# Substitutions in a nanobody designed against pyridoxamine 5'-phosphate oxidase

The chosen site on this pyridoxamine 5'-phosphate oxidase, from the Terrabacteria group, poses a mixed chemical problem: a binder must cover aromatic rings while also satisfying amide and charged side chains nearby. All structures and binding changes described here are computed, not measured.

Target sequence: MNDPRLQTDRNVWLATVRPNGKPHLIPIWFVWHTEKFYICTEGKSVKIKNLKANPLVSISLEDGNKPVIAEGTATLIERPYPDDVAALFQQKYNWNINNVDTEGSYTVLIEIAPQKWLNWQS

Starting nanobody: QVQLQESGGGLVQAGGSLRLSCAASGSISSIFSMGWYRQAPGKQRELLASINKYGTTYYADSVKDRFTISRDNAKNTVYLQINSLKPEDTAVYYCNSLTGPPSSIGGEYWGQGTQVTVSS

Here is the predicted structure of the unmutated complex.
Amino acid sequence: MNDPRLQTDRNVWLATVRPNGKPHLIPIWFVWHTEKFYICTEGKSVKIKNLKANPLVSISLEDGNKPVIAEGTATLIERPYPDDVAALFQQKYNWNINNVDTEGSYTVLIEIAPQKWLNWQS
Amino acid sequence: QVQLQESGGGLVQAGGSLRLSCAASGSISSIFSMGWYRQAPGKQRELLASINKYGTTYYADSVKDRFTISRDNAKNTVYLQINSLKPEDTAVYYCNSLTGPPSSIGGEYWGQGTQVTVSS
């Protein structure tokens, strides 16, 4: 997938599943790198509890008229985060995800590998 | 919602200086970073500098030795000091803010812009 909005859009919608089967859907900051989505988040969040129980996700850009939607699997990464991913967060958001003094609660980097793209004839 | 109001633009001679201001109002507790962009007619908008809520600054290479970003938290205002101005710095200067992360809803807000014109 090489849609330019994967570089420029500020948010994705991330869908995870709670342990009881209820869906959870949130907008969140991301970077797209090496055919994967990366999301840095708080380790005590609902999305991390969900992913520990069930790593299956759906992820979408915001524009429903030109949808970019993937189904995939999350891997949870702990610090130190890869330098190339951290540089992309710094470039896109002025956010140093490896700075433990300012981002100490942001203890998880979610790596999402797309396994299926939902295709629309647009 | 975040509202941004720029000021401090104007006409200045080459070699001169200006201090641009951007006052933020509204849901200011959600602001992660504020920054300055510029756009000359027919050109793409370019990021010049930003400062995040921790005080970390970023500068584009083209301006890092002439421009300084700073913040007054009591006034919810970000400044861009622009020194040694050249005619090629002539542009509309825009203030920008990003809300989130790491919260769920992030946003991007822009001011109306302030004109900087550098005469030879």

Residues are numbered sequentially along each chain, without an antibody numbering scheme. Initially, the binder's CDR1 and CDR3 lie against target Trp29 and Trp95, CDR2 meets target Asn94, Thr102 and Glu103, and CDR3 also reaches target Arg10, Pro27 and Tyr106. Each design is made from, and compared with, the best design so far.

## 1. F32L + G100T

F32L + G100T ranks far worse than the starting design. Binder Phe32 in CDR1 originally packs against target Trp29 and Trp95, while Gly100 in CDR3 only grazes Trp29. The variant has no reliable pose. Leucine may cover the tryptophans less well, or threonine may restrict the loop.

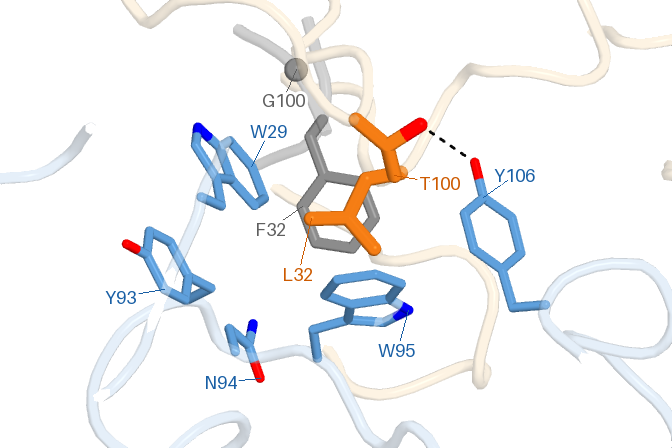
F32L + G100T near target Trp29 and Trp95, with old side chains gray, new ones orange and target residues blue. Dashes in these pictures mark polar contacts in a single prediction; some don't hold up in repeat predictions, and the text doesn't count them.

## 2. F32L + T56G

F32L + T56G is predicted to bind worse. The binder again loses its aromatic ring at 32, along with the CDR2 threonine that brushes target Asn94, and no dependable pose emerges. Two losses sharing Leu32 suggest that the ring matters, although neither isolates it.

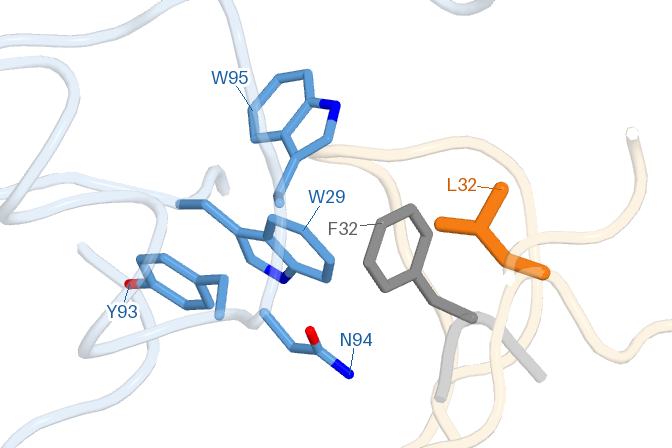
F32L beside target Trp29, Tyr93, Asn94 and Trp95.

## 3. S33A + E108D

S33A + E108D ranks about the same and is not kept. In CDR1, Ala33 gives up serine's faint contact with target Tyr93. In CDR3, Asp108 preserves the salt bridge to target Arg10 and packs against it, so a shorter acid appears sufficient. Binder Ile105 no longer rests on target Pro27.

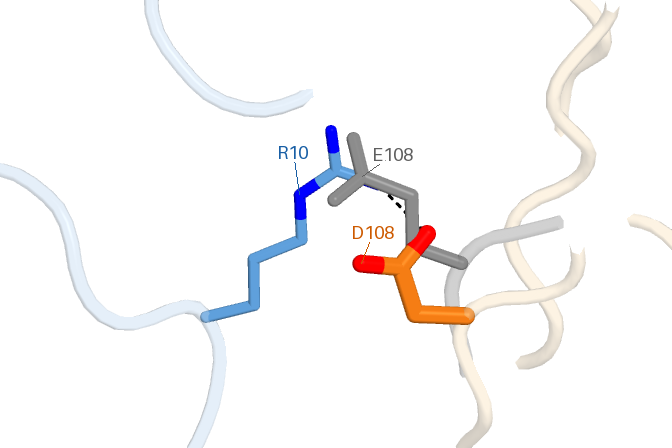
E108D beside target Arg10.

## 4. F32V + Y54W

F32V + Y54W brings a large predicted loss. Valine is much smaller than the Phe32 that covers the target's tryptophans. Tryptophan at binder position 54 is bulkier than the CDR2 tyrosine that packs against and hydrogen-bonds to target Thr102 and Glu103, and it lacks the hydroxyl. With the pose uncertain, either could be responsible.

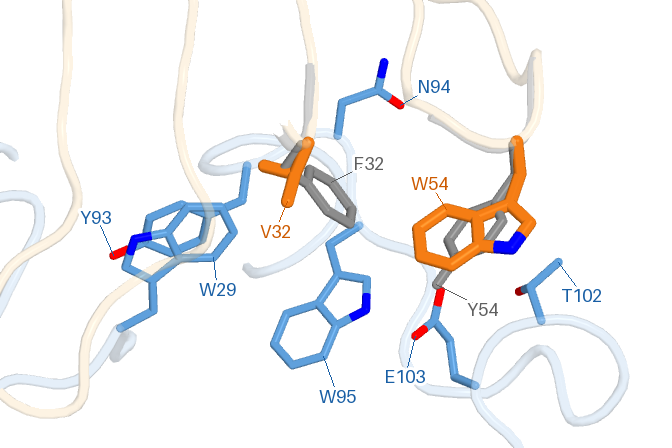
F32V + Y54W laid onto the earlier pose, near target Trp29, Trp95, Thr102 and Glu103.

## 5. T99Y + P101D

The calculation disfavors T99Y + P101D and cannot place the variant confidently. In the starting CDR3, Thr99 skims target Trp29, and Pro101 packs against Trp29 and Trp95. A carboxylate is plausibly a poor replacement for proline against these rings, though the added tyrosine could also crowd the loop.

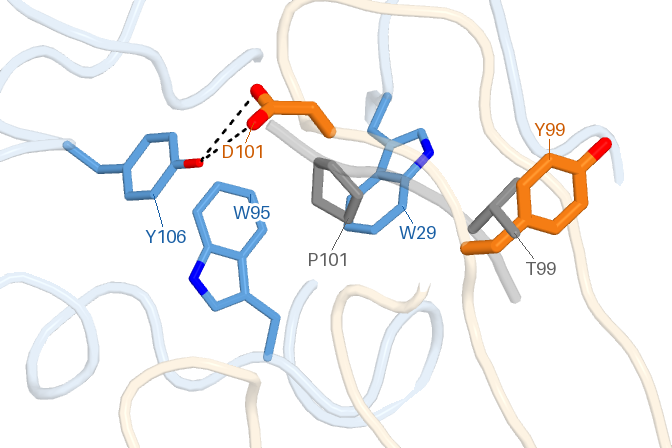
T99Y + P101D near target Trp29, Trp95 and Tyr106.

## 6. Y58H + S104N

Y58H + S104N leaves the ranking essentially unchanged and is set aside. His58 in CDR2 touches target Asn94 as lightly as tyrosine does. Asn104 in CDR3 grazes target Pro27, where serine grazes both Pro27 and Ile28, and binder Ile105 loses its packing on Pro27. Neither new side chain finds a hydrogen-bond partner on the target.

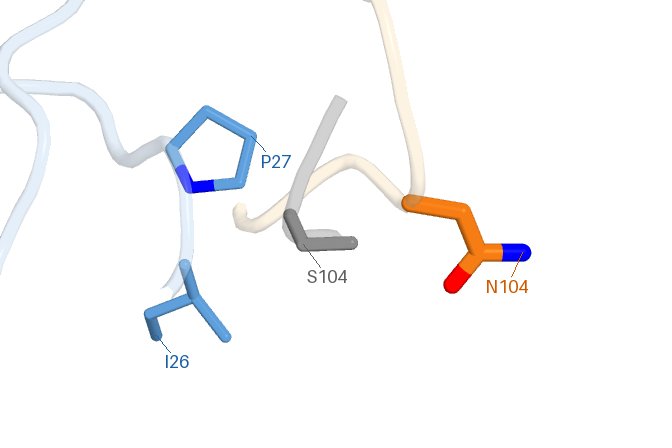
S104N beside target Ile26 and Pro27.

## 7. S50R + E108Q

S50R + E108Q scores far below the starting design. Binder Ser50 in CDR2 originally hydrogen-bonds to target Asn94, and Glu108 pairs with target Arg10. The variant yields no trustworthy pose. Arginine may be too long for the serine's place, and neutral glutamine cannot form the salt bridge.

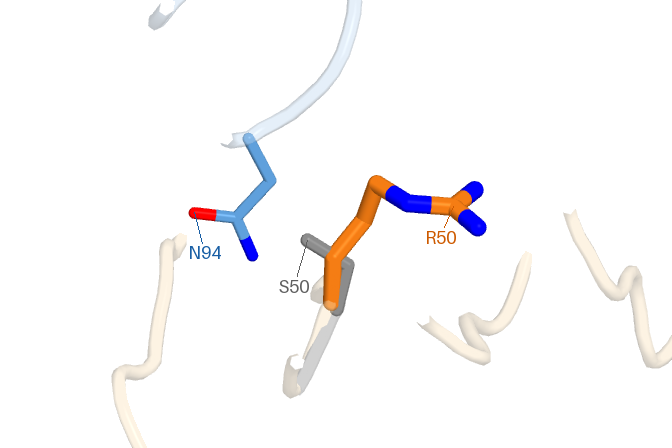
S50R laid onto the earlier pose, beside target Asn94.

## 8. S33Q + N52R

S33Q + N52R is predicted to bind much worse. Binder Asn52 in CDR2 packs against target Asn94 and hydrogen-bonds to its backbone, while Ser33 lies at the edge of target Tyr93. Both replacements are longer and may not fit this close approach, but no reliable pose is available to confirm that.

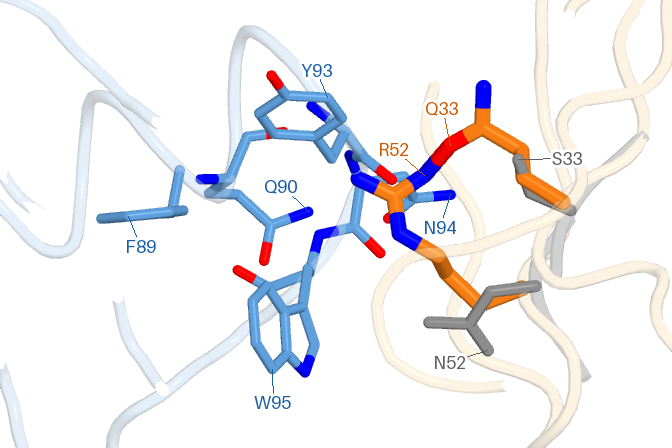
S33Q + N52R laid onto the earlier pose, near target Tyr93, Asn94 and Trp95.

## 9. T56H + S103G

T56H + S103G ranks better and becomes the best design so far. Binder position 56 goes from brushing target Asn94 to bonding with it through the backbone. In CDR3, Ser103 has no steady target contact, whereas Gly103 lightly touches Ile28, Trp29, Cys40 and Trp95. Removing the side chain may let the loop settle closer, although the two substitutions share the credit.

Elsewhere, binder Ser50, Tyr58 and Pro102 gain packing on target Asn94, Gln90 and Trp29, respectively, while binder Leu98 loses its packing on Trp29.

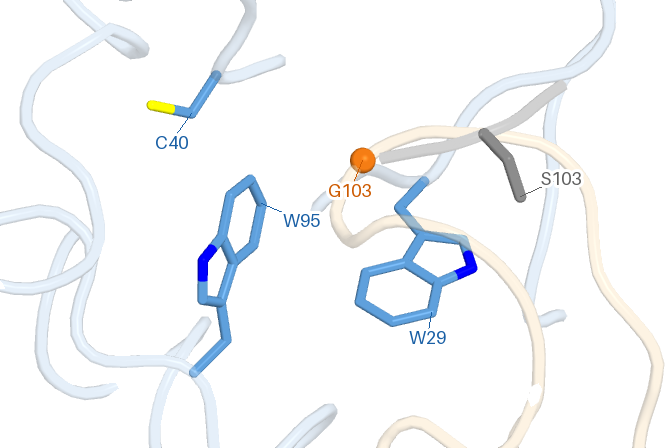
S103G near target Trp29, Cys40 and Trp95, with the old binder laid onto the new pose.

## 10. G103I + E108G

A large predicted loss follows G103I + E108G, and the pose becomes uncertain. Isoleucine puts a branched side chain where binder Gly103 approaches target Trp29 and its neighbors. Glycine at 108 removes both the packing and the salt bridge with target Arg10. Crowding and lost charge pairing are both plausible causes.

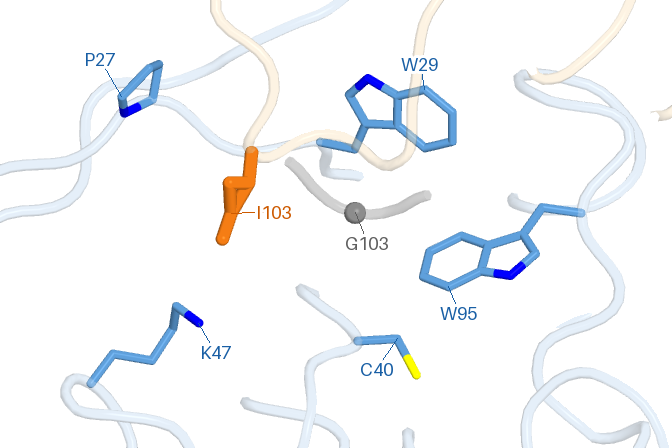
G103I laid onto the earlier pose, among target Pro27, Trp29, Cys40, Lys47 and Trp95.

## 11. H56S + I105F

H56S + I105F is favored by the calculation, and both substitutions are carried forward. Binder Ser56 keeps the backbone hydrogen bond to target Asn94, so that bond does not require histidine. Phe105 in CDR3 packs against target Asn11 as well as Pro27, probably because its ring spans more surface than isoleucine.

Binder Gly103 now makes a backbone-to-backbone hydrogen bond with target Trp29, and Leu98 regains its packing there. These gains may offset the lost packing of binder Ser50 on Asn94 and Tyr58 on Gln90.

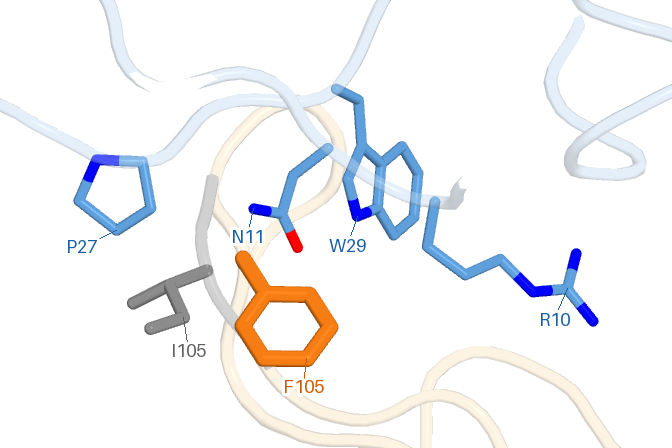
I105F near target Arg10, Asn11, Pro27 and Trp29.

## 12. I51W + G103P

I51W + G103P ranks far worse. Binder position 51 in CDR2 makes only a marginal contact with target Asn94 before and after. Pro103 loses glycine's backbone bond to target Trp29 and instead grazes Glu42 and Tyr106. Proline has no amide hydrogen and restricts the backbone, which may explain the rearrangement.

Binder Pro101 gains packing on both target tryptophans and Pro102 on Ile28. However, Leu98 loses its packing on Trp29, Pro102 on Trp95, and Tyr58 on target Gln91.

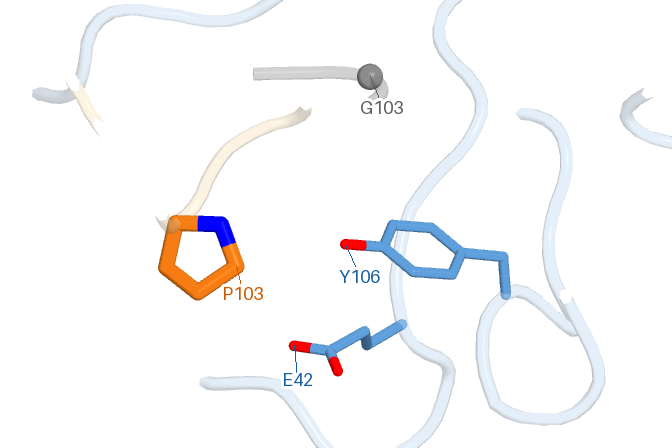
G103P near target Glu42 and Tyr106, with the old binder laid onto the new pose.

## 13. G103I + E108D

G103I + E108D scores far below the best design so far. Binder Asp108 retains the packing and salt bridge with target Arg10. Ile103 loses the backbone bond to target Trp29 and merely skims Ile28, Thr41, Glu42 and Lys47, while binder Phe105 loses its packing on target Asn11. Since E108D appears tolerated in design 3, isoleucine is the likelier cause.

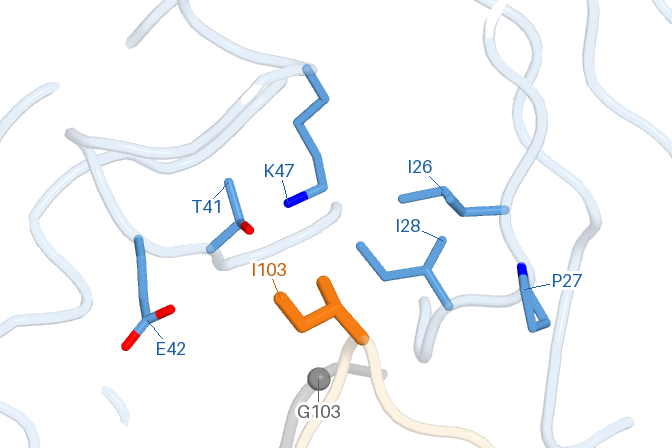
G103I near target Ile28, Thr41, Glu42 and Lys47, with the old binder laid onto the new pose.

## 14. S50L + Y54K

The calculation strongly disfavors S50L + Y54K and finds no convincing pose. Binder Ser50 bonds to target Asn94 through both backbone and side chain, and leucine replaces its hydroxyl with nonpolar bulk. Tyr54 packs on target Thr102 and bonds to Glu103. Lysine could in principle pair with that acid, but it lacks the ring's flat packing surface.

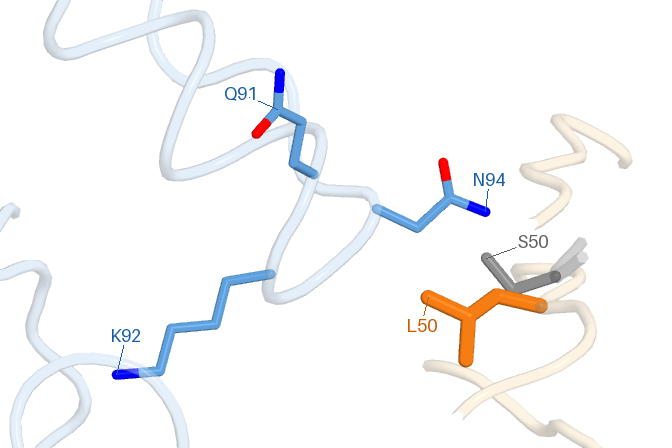
S50L near target Gln91, Lys92 and Asn94.

## 15. Y58N + E108D

Y58N + E108D gives a predicted gain and is retained. Binder Tyr58 packs on target Gln91, whereas Asn58 hydrogen-bonds to the backbone and side chain of Gln90 and packs on Asn94. A short amide, able to donate and accept, seems well matched to this polar helix end. Asp108 maintains the contacts with target Arg10.

Binder Asn52 also gains a bond to Asn94, and binder Asn96 bonds to Arg10. The new contacts point toward Asn58, though a contribution from Asp108 remains possible.

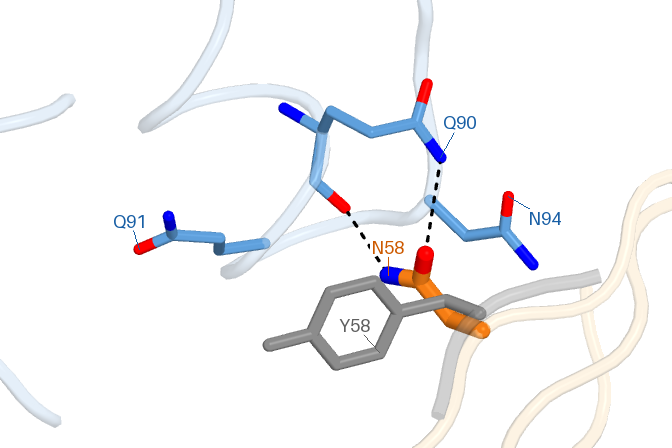
Y58N near target Gln90, Gln91 and Asn94.

## 16. F32D + L98R

F32D + L98R is predicted to bind far worse, with no reliable pose. Binder Phe32 packs against target Trp29, Asn94 and Trp95, and Leu98 in CDR3 against Arg10 and Trp29. Both nonpolar side chains become charged. Aspartate would probably be costly to bury, and arginine may repel target Arg10.

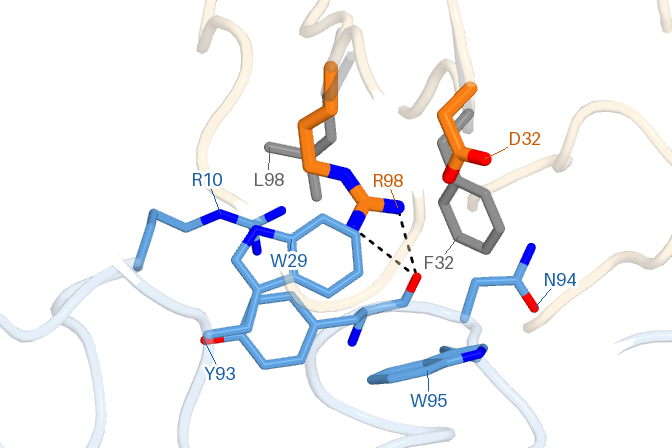
F32D + L98R near target Arg10, Trp29, Asn94 and Trp95.

## What the predictions favor at this site

Design 15 is the best overall. It ranks far better than the start and has a confidently modelled interface. It carries T56S + Y58N + S103G + I105F + E108D.

Final nanobody: QVQLQESGGGLVQAGGSLRLSCAASGSISSIFSMGWYRQAPGKQRELLASINKYGSTNYADSVKDRFTISRDNAKNTVYLQINSLKPEDTAVYYCNSLTGPPGSFGGDYWGQGTQVTVSS

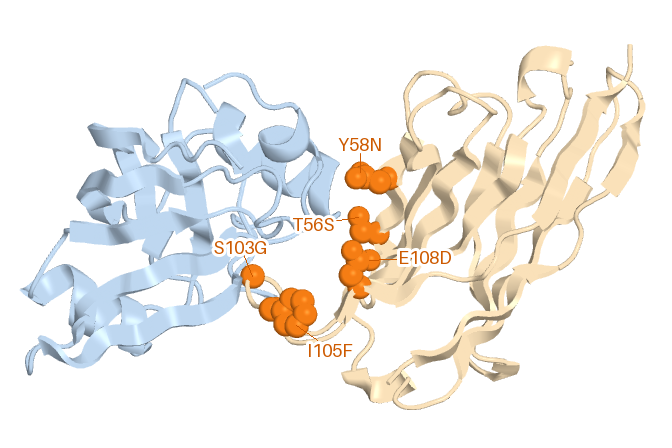
The final complex, with the target pale blue, the binder pale orange and side chains that differ from the start as orange spheres.

The predictions favor nonpolar cover for target Trp29 and Trp95, supplied by binder Phe32 and Pro102, with Leu98 also on Trp29. Glycine at 103 appears to let CDR3 bond to the Trp29 backbone. Aromatic rings suit binder position 105, against target Asn11 and Pro27, and position 54, where tyrosine rests on target Thr102.

Around target Asn94 and Gln90, the calculation favors small polar residues: binder Ser50, Asn52, Ser56 and Asn58. Target Arg10 pairs with either acid at binder position 108, and in the final model it also bonds to Asn96 and framework Tyr37.

Because substitutions come in pairs, individual effects remain inferences. The predictions argue against replacing Phe32, enlarging positions 50 or 52, placing isoleucine or proline at 103, removing the acid at 108, and introducing charge against the target's tryptophans.